The binder covers a mostly helical patch on a YegP family protein from Maribacter, where acidic, polar and nonpolar side chains lie together beside a strand and neighbouring loops. The starting design is a helical minibinder of 78 residues. All structures and binding effects described here are computed, and none is measured.

Target sequence: MIKIDKKEDGLYQFILKSENGNTLLKSVSFSTENEIDSALKEVKFLKNSNGKLFERRTNTDGKFLIELKNTDGKIIGSSGLYSSEAGMENGILNISNSIDIDIK

Starting binder sequence: NPLAGLSSEERFRVLSRRFRRASRRVARWRGIAERRARRVTRRALRRFRAILPGFPPDAELNELQEAFLELFFEELRA

Predicted structure:
């Protein structure tokens, strides 16, 4: 599920949520709603064309995370931290599925 | 819960179908050869069948899938 938030500072953010409502990934801030709409169209395009949407990362504490990329390869969002490779790969499966669900 | 009311064997049958799809997607993303991925998946499913009765009847699908993937990566490294 995709949720669009207008933050108190006037900026916009999309949040990818699981079926249970848990936050899977948060986007960077966008200045306008049109920018977030364009970013989401790119995300759906990359997913549907098997493009490079996800980047796997390991932080300095040895935790795993997932970065979401646009068509230019720019990072537009990141997941929370996972304690295992299996947890991260399960997270990619869940994030990928959340993109198929319409914005509420 | 789509697993509610199912026997342990019925639960395994439903879960194994889902987990084969999950491991195939993970293998593709990580560039693991299809034949190796199938072998590793088969071994991981055999071990998952053995541990499944130890989970509560209301264990979430996501928790079960993560447990399977832990076994998958253990077998991949073996």
């Amino acid at each position: 599920m995709i949720k669009i938030d207008k933050k108190e500072d006037g900026l916009y953010q999309f949040i990818l949520k699981s079926e249970n409502g848990n936050t899977l990934l948060k986007s960077v801030s966008f200045s306008t709603e049109n920018e977030i709409d364009s970013a989401l169209k790119e995300v759906k395009f990359l997913k549907n064309s098997n493009g490079k949407l996800f980047e796997r990362r390991t932080n300095t504490d040895g935790k795993f995370l997932i970065e979401l990329k646009n068509t230019d390869g720019k990072i537009i969002g990141s997941s929370g931290l996972y304690s295992s490779e299996a947890g991260m790969e399960n997270g990619i499966l869940n994030i990928s599925n959340s993109i198929d669900i319409d914005i509420k | 819960n789509p697993l509610a009311g199912l026997s342990s064997e019925e639960r395994f049958r439903v879960l194994s179908r889902r987990f084969r799809r999950a491991s195939r997607r993970v293998a593709r993303w990580r560039g693991i050869a299809e034949r190796r991925a199938r072998r590793v998946t088969r071994r991981a499913l055999r071990r998952f069948r053995a541990i499944l009765p130890g989970f509560p009847p209301d264990a979430e699908l996501n928790e079960l899938q993560e447990a399977f993937l832990e076994l998958f990566f253990e077998e991949l490294r073996a």

Binder helix 1 presents R25, V26, W29 and R30 to the target, chiefly around E85, E89, I92 and L93. Binder helix 3 presents N62, Q65, E66, L69, E70 and F73 to the target stretch from S84 to N94. Each variant is made from, and compared with, the reference, meaning the best design so far. Substitutions always refer to the binder.

## V26->F

The prediction for V26->F is that binding falls sharply. In the reference, V26 of helix 1 rests against target E89 and L93. With phenylalanine, no reliable bound arrangement emerges, so its contacts cannot be described. The ring is plausibly too bulky for the space that valine fills. Valine is kept.

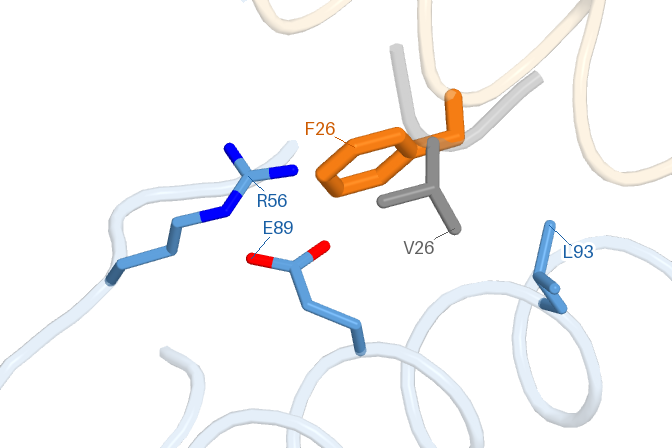
V26->F near target R56, E89 and L93, with the old side chain in gray, the new one in orange and target residues in blue. Each close-up shows one of several predicted models, with close polar atoms joined by dashes; some don't hold up in repeat predictions, and the text doesn't count them.

## R25->K + F73->Y

Were the binder to take on R25->K + F73->Y, the expected result would be weaker binding. In helix 1, K25 keeps the arginine's contact with target L93 but not its hydrogen bonds to S96 and N97. In helix 3, Y73 still meets target E85 and E89 but leaves A86, as does binder L69. Binder A22 and R28 gain contacts with target L93 and N50, respectively. Looser packing over A86 may contribute, but the effects of the substitutions cannot be separated, and neither is retained.

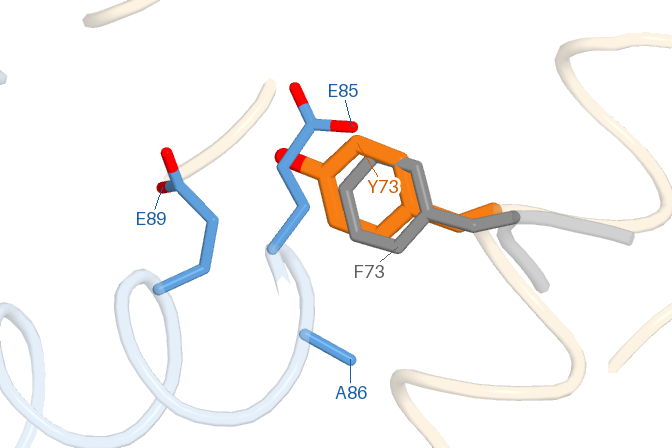
F73->Y with target E85, A86 and E89.

## E66->R + R77->L

The affinity of the E66->R + R77->L variant is estimated to be below that of the reference. E66 of helix 3 lies against target G87, whereas R66 only grazes S83, S84, G87 and N90. Further along that helix, leucine removes the faint contact of R77 with target E85. Binder N62 also loses its backbone hydrogen bond to target N90, and binder L69 leaves A86. Helix 3 appears less well seated, though either charge change could be responsible. Both are dropped.

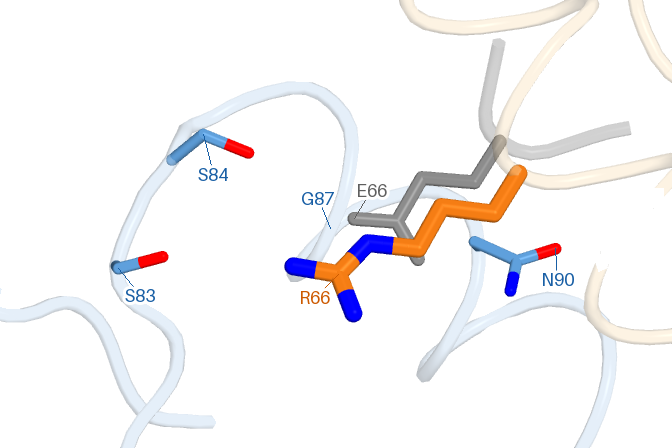
E66->R with target S83, S84, G87 and N90.

## N62->T + E70->W

Carrying N62->T + E70->W, the binder is predicted to bind worse than the reference. Both positions are in helix 3. T62 preserves the hydrogen bonds to target N90 and N94. W70 lies on target S84 and A86, giving up the glutamate's hydrogen bond to S84, and binder R25 comes close to the like-charged target K47. The lost bond or the repulsion could account for the decline, but neither substitution is isolated. The reference stands.

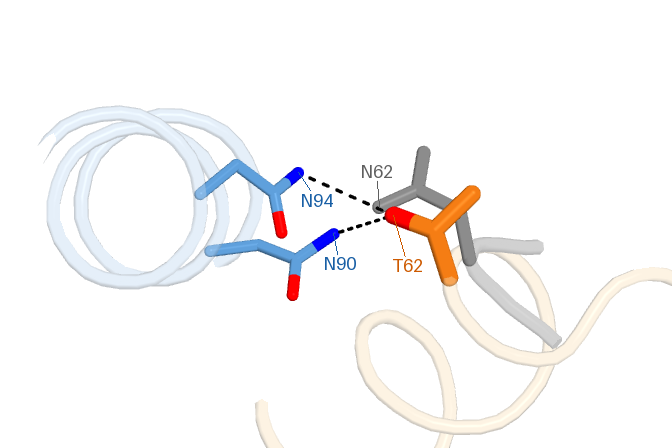
N62->T with target N90 and N94.

## W29->T

Assessed next is W29->T, whose computed binding is stronger than that of the reference. W29 of helix 1 lies against target I92 and L93. Threonine gives up that nonpolar contact and forms a hydrogen bond to target R56. A small side chain with a hydroxyl apparently suits this spot beside an arginine better than a large ring does. This variant becomes the reference.

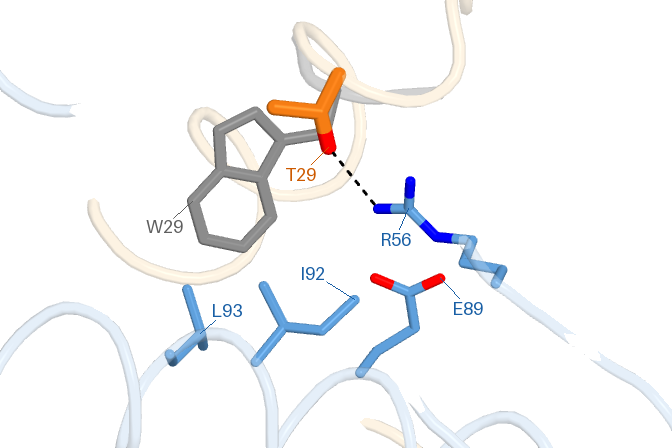
W29->T with target R56, E89, I92 and L93.

## N62->S

For N62->S, the forecast is that binding goes down. Serine retains the hydrogen bonds that asparagine makes to target N90 and N94. Binder Q65 and E66 gain packing against N90, while binder R30 loses packing against target E89. These small shifts do not clearly explain the decline, and they show that keeping the same hydrogen-bond partners need not preserve the outcome. Asparagine stays.

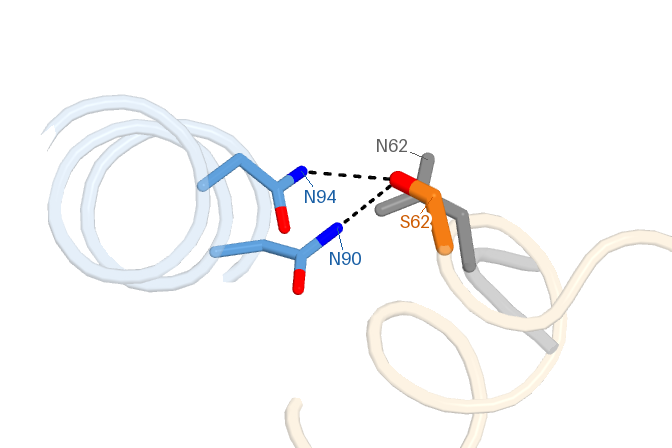
N62->S with target N90 and N94.

## F72->W

If the binder took on F72->W, its modelled binding would improve. Neither aromatic residue at this helix 3 position makes lasting contact with the target, and the only interface change is the loss of the hydrogen bond from binder R25 to target S96. The contacts do not explain the gain, although better packing within the binder is a possibility. W72 joins T29 in the reference.

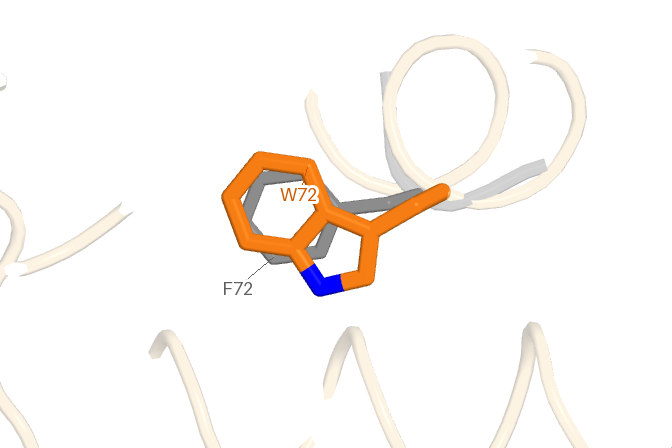
F72->W, with no target residue near enough to be drawn.

## E60->V + L69->Y

The estimated affinity of the E60->V + L69->Y variant is far lower than that of the reference. Beforehand, E60 in a binder loop hydrogen-bonds to target N20, and L69 of helix 3 rests on target N90. The variant yields no dependable model of the complex. Valine cannot make the glutamate's side-chain bond, and tyrosine may crowd the middle of the interface, but the cause is unresolved. Neither substitution is kept.

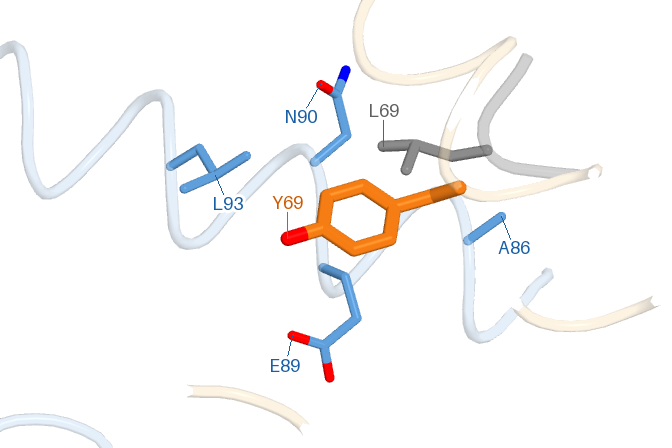
L69->Y near target A86, E89, N90 and L93.

## T41->V

With T41->V, the binder is expected to bind much worse than the reference. Position 41 lies in helix 2, and neither residue there stays in contact with the target. The only interface change is an added backbone hydrogen bond between binder N62 and target N90, which does not account for the loss. As the side chains are similar in shape, the threonine hydroxyl may matter to the binder's own structure. Threonine remains.

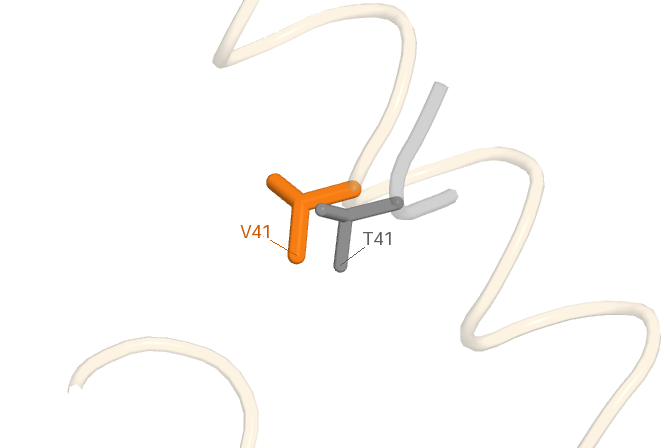
T41->V, with no target residue within drawing range.

## F73->L

In the case of F73->L, predicted binding is on par with that of the reference. Leucine keeps the packing on target E85 and A86 but does not reach E89. Binder E66 gains contact with A86, and hydrogen bonds return from binder R25 to target S96 and from binder N62 to the N90 site through a backbone atom. Binder E70 loses its bond to target S84. An aromatic ring seems unnecessary here, but with no clear gain the reference keeps F73.

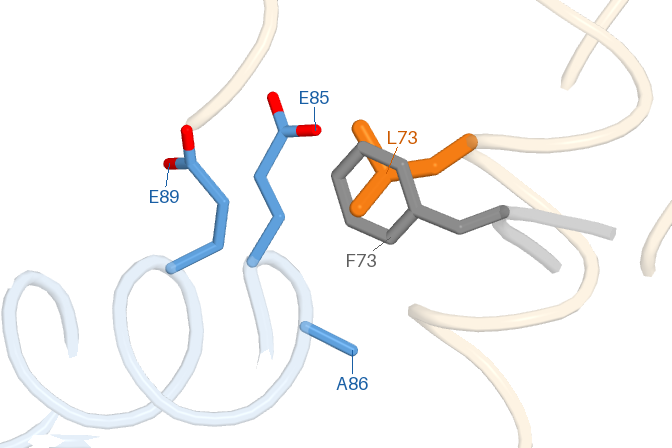
F73->L with target E85, A86 and E89.

## R30->N + N62->T

The computed verdict on R30->N + N62->T is that binding declines. R30 of helix 1 forms salt bridges with target E85 and E89 and packs against E89, despite lying near the positive R56. The shorter, neutral N30 only hydrogen-bonds to E89. T62 keeps the bonds to target N90 and N94 and adds a backbone bond to N90. Losing the salt bridges is a plausible cause, but the earlier variant containing T62 also fares worse, so the blame cannot be assigned. Both are discarded.

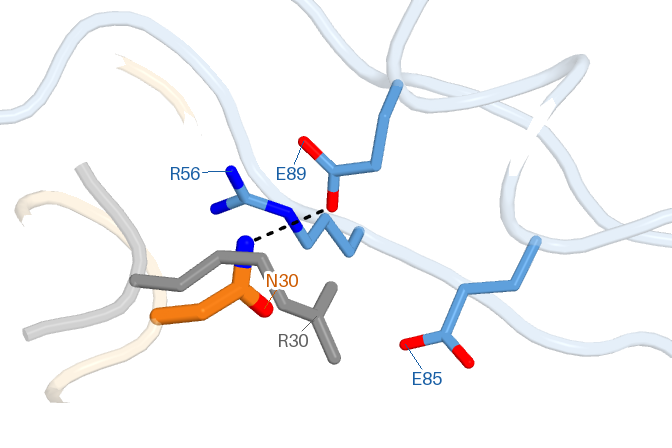
R30->N with target R56, E85 and E89.

## V26->M

Should the binder adopt V26->M, a large loss of binding is predicted. Methionine keeps the contact with target E89 but loses L93. Binder R25 also leaves L93, T29 loses its hydrogen bond to target R56, and E66 leaves target G87. New contacts, including binder A22 with L93 and binder L69 with E89, evidently do not compensate. Together with the phenylalanine result, this suggests that position 26 has little room for a larger side chain. V26 is retained.

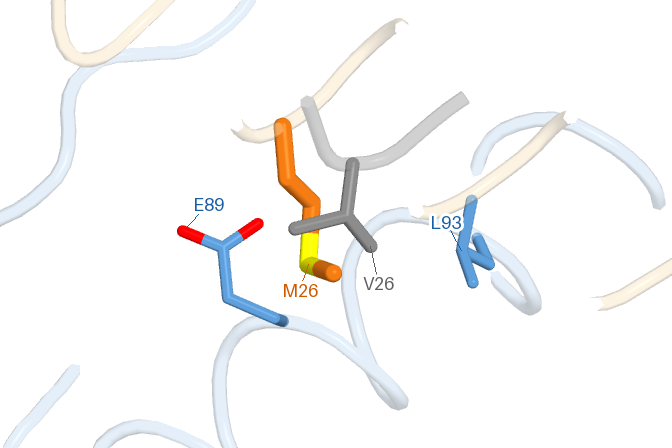
V26->M with target E89 and L93.

## L61->P + F73->L

The L61->P + F73->L variant has a higher estimated affinity than the reference. Neither leucine nor proline at position 61, near the start of helix 3, holds a contact with the target. L73 rests on target E85 and A86, and the surrounding changes match those of F73->L alone. Because that substitution is about neutral on the same reference, the gain points to proline, alone or in concert with L73. Proline restricts the backbone and may steady the start of the helix. Both substitutions are carried forward.

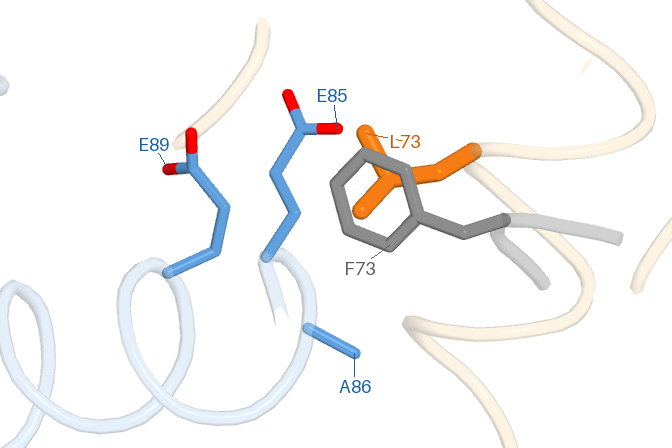
F73->L, from the variant that also carries L61->P, with target E85, A86 and E89.

## R25->L + E70->V

Bearing R25->L + E70->V, the binder is modelled as binding better than the reference. L25 keeps the contact with target L93 while giving up the hydrogen bonds to S96 and N97. V70 packs against target A86, which the glutamate only brushes in this reference. Binder T29 adds a backbone hydrogen bond with target R56. Binder A22 and R28 gain contacts with target L93 and N50, though these also arise in the unsuccessful K25 variant. Matching nonpolar side chains to L93 and A86 plausibly helps, but the credit cannot be divided. Both enter the reference.

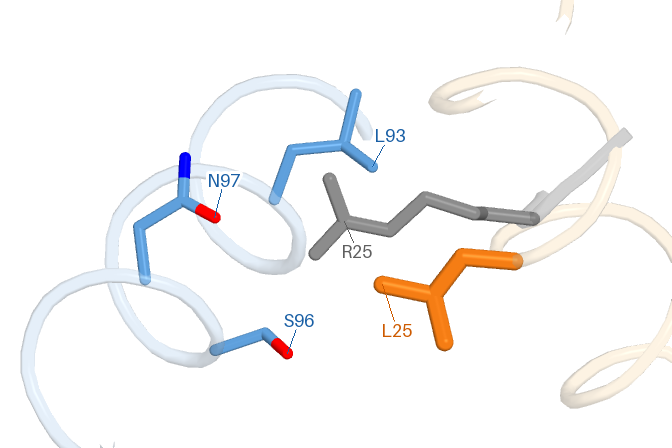
R25->L with target L93, S96 and N97.

## A4->E + L73->F

For the A4->E + L73->F variant, computed binding is far weaker than that of the reference. Position 4 is in a binder loop and has no persistent target contact with either residue. F73 regains target E89, and binder N62 gains a hydrogen bond to N90, but binder Q65 leaves target L93 and E66 leaves A86. Phenylalanine and leucine perform similarly in an earlier background, so either E4 or a changed context for F73 may be responsible. The contacts do not explain the size of the loss, and the reference is unchanged.

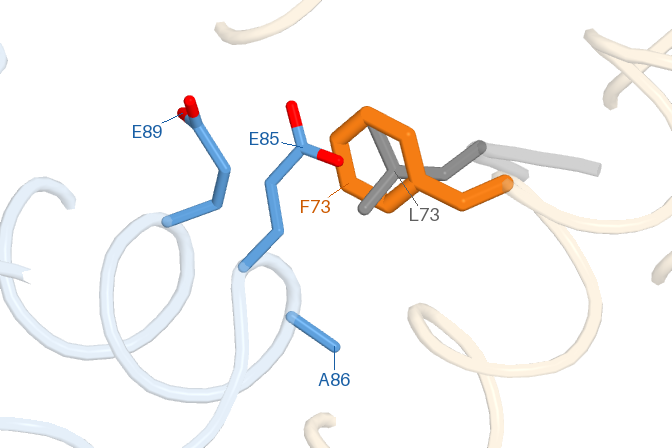
L73->F with target E85, A86 and E89.

## A22->E

The projection for A22->E is a steep drop in binding. Glutamate at this helix 1 position still touches target L93, as alanine does. However, binder L25 loses L93, and binder N62 loses both its backbone hydrogen bond with target N90 and its bond to N94. A larger, charged side chain beside the nonpolar L93 probably disturbs the seating of both contacting helices. Alanine is kept.

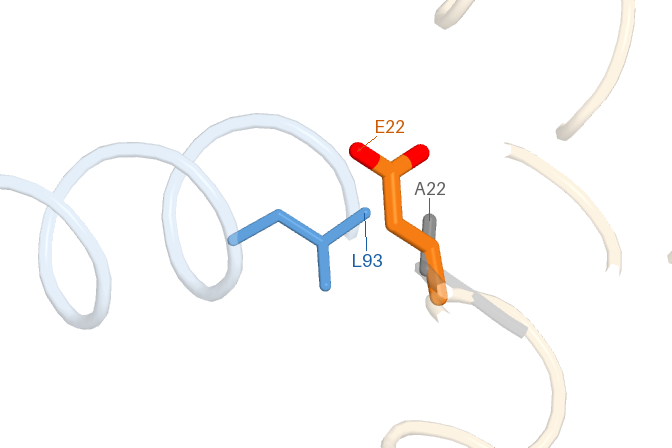
A22->E with target L93.

## L73->I

Were L73->I introduced, predicted binding would be essentially unchanged. Isoleucine packs against target E85 and A86 just as leucine does. The position appears to accept either branching pattern in a nonpolar side chain of this size. The reference keeps L73.

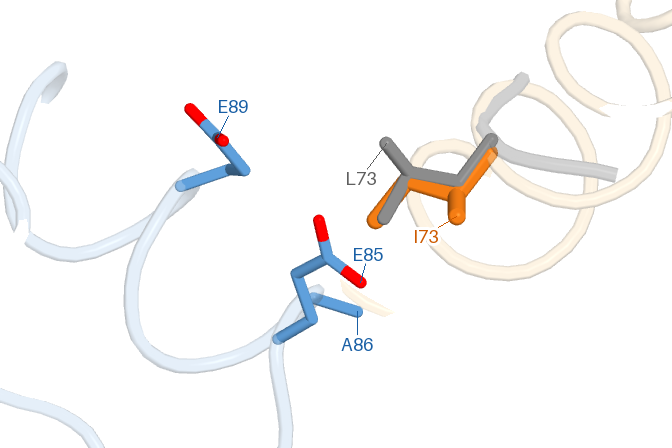
L73->I with target E85 and A86.

## The resulting design

The best design carries R25->L + W29->T + L61->P + E70->V + F72->W + F73->L. It is predicted to bind far better than the starting design, and its interface is modelled with confidence.

Final binder sequence: NPLAGLSSEERFRVLSRRFRRASRLVARTRGIAERRARRVTRRALRRFRAILPGFPPDAEPNELQEAFLVLWLEELRA

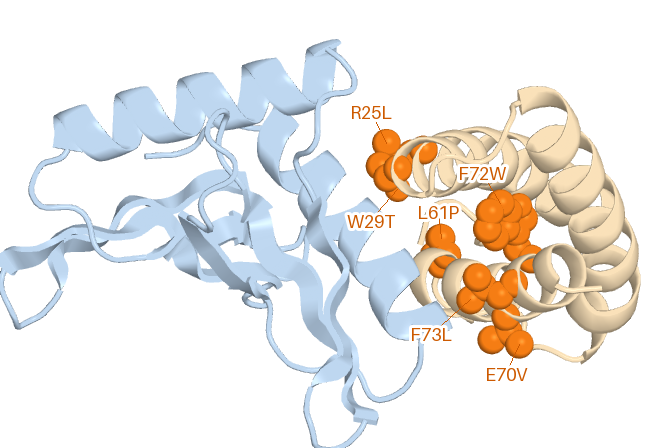
The whole final complex, with the target in pale blue, the binder in pale orange and the side chains that differ from the start as orange spheres.

## What the target favors

On binder helix 1, the predictions favor small to medium nonpolar residues around target L93, namely A22, L25 and V26. They favor a small hydrogen-bonding residue at position 29, where threonine engages target R56. The best design also keeps the positive R30 against target E85 and E89, while R28 hydrogen-bonds to target N50.

On helix 3, the predictions favor asparagine at position 62, bonded to target N90 and N94, with Q65 also bonding to N90. Binder E66, L69, V70 and L73 cover target A86 and its neighbours, and R77 forms a salt bridge with target E85. Position 73 accepts leucine or isoleucine about equally. Away from direct contact, T41, W72 and probably P61 are favored, for reasons the interface does not reveal.

The predictions argue most clearly against larger side chains at position 26, glutamate at 22 and valine at 41. They also disfavor serine at 62 and a return to tryptophan at 29. Tyrosine at 69 or 73, tryptophan at 70, arginine at 66 and asparagine at 30 warrant caution, although each is seen only alongside another substitution.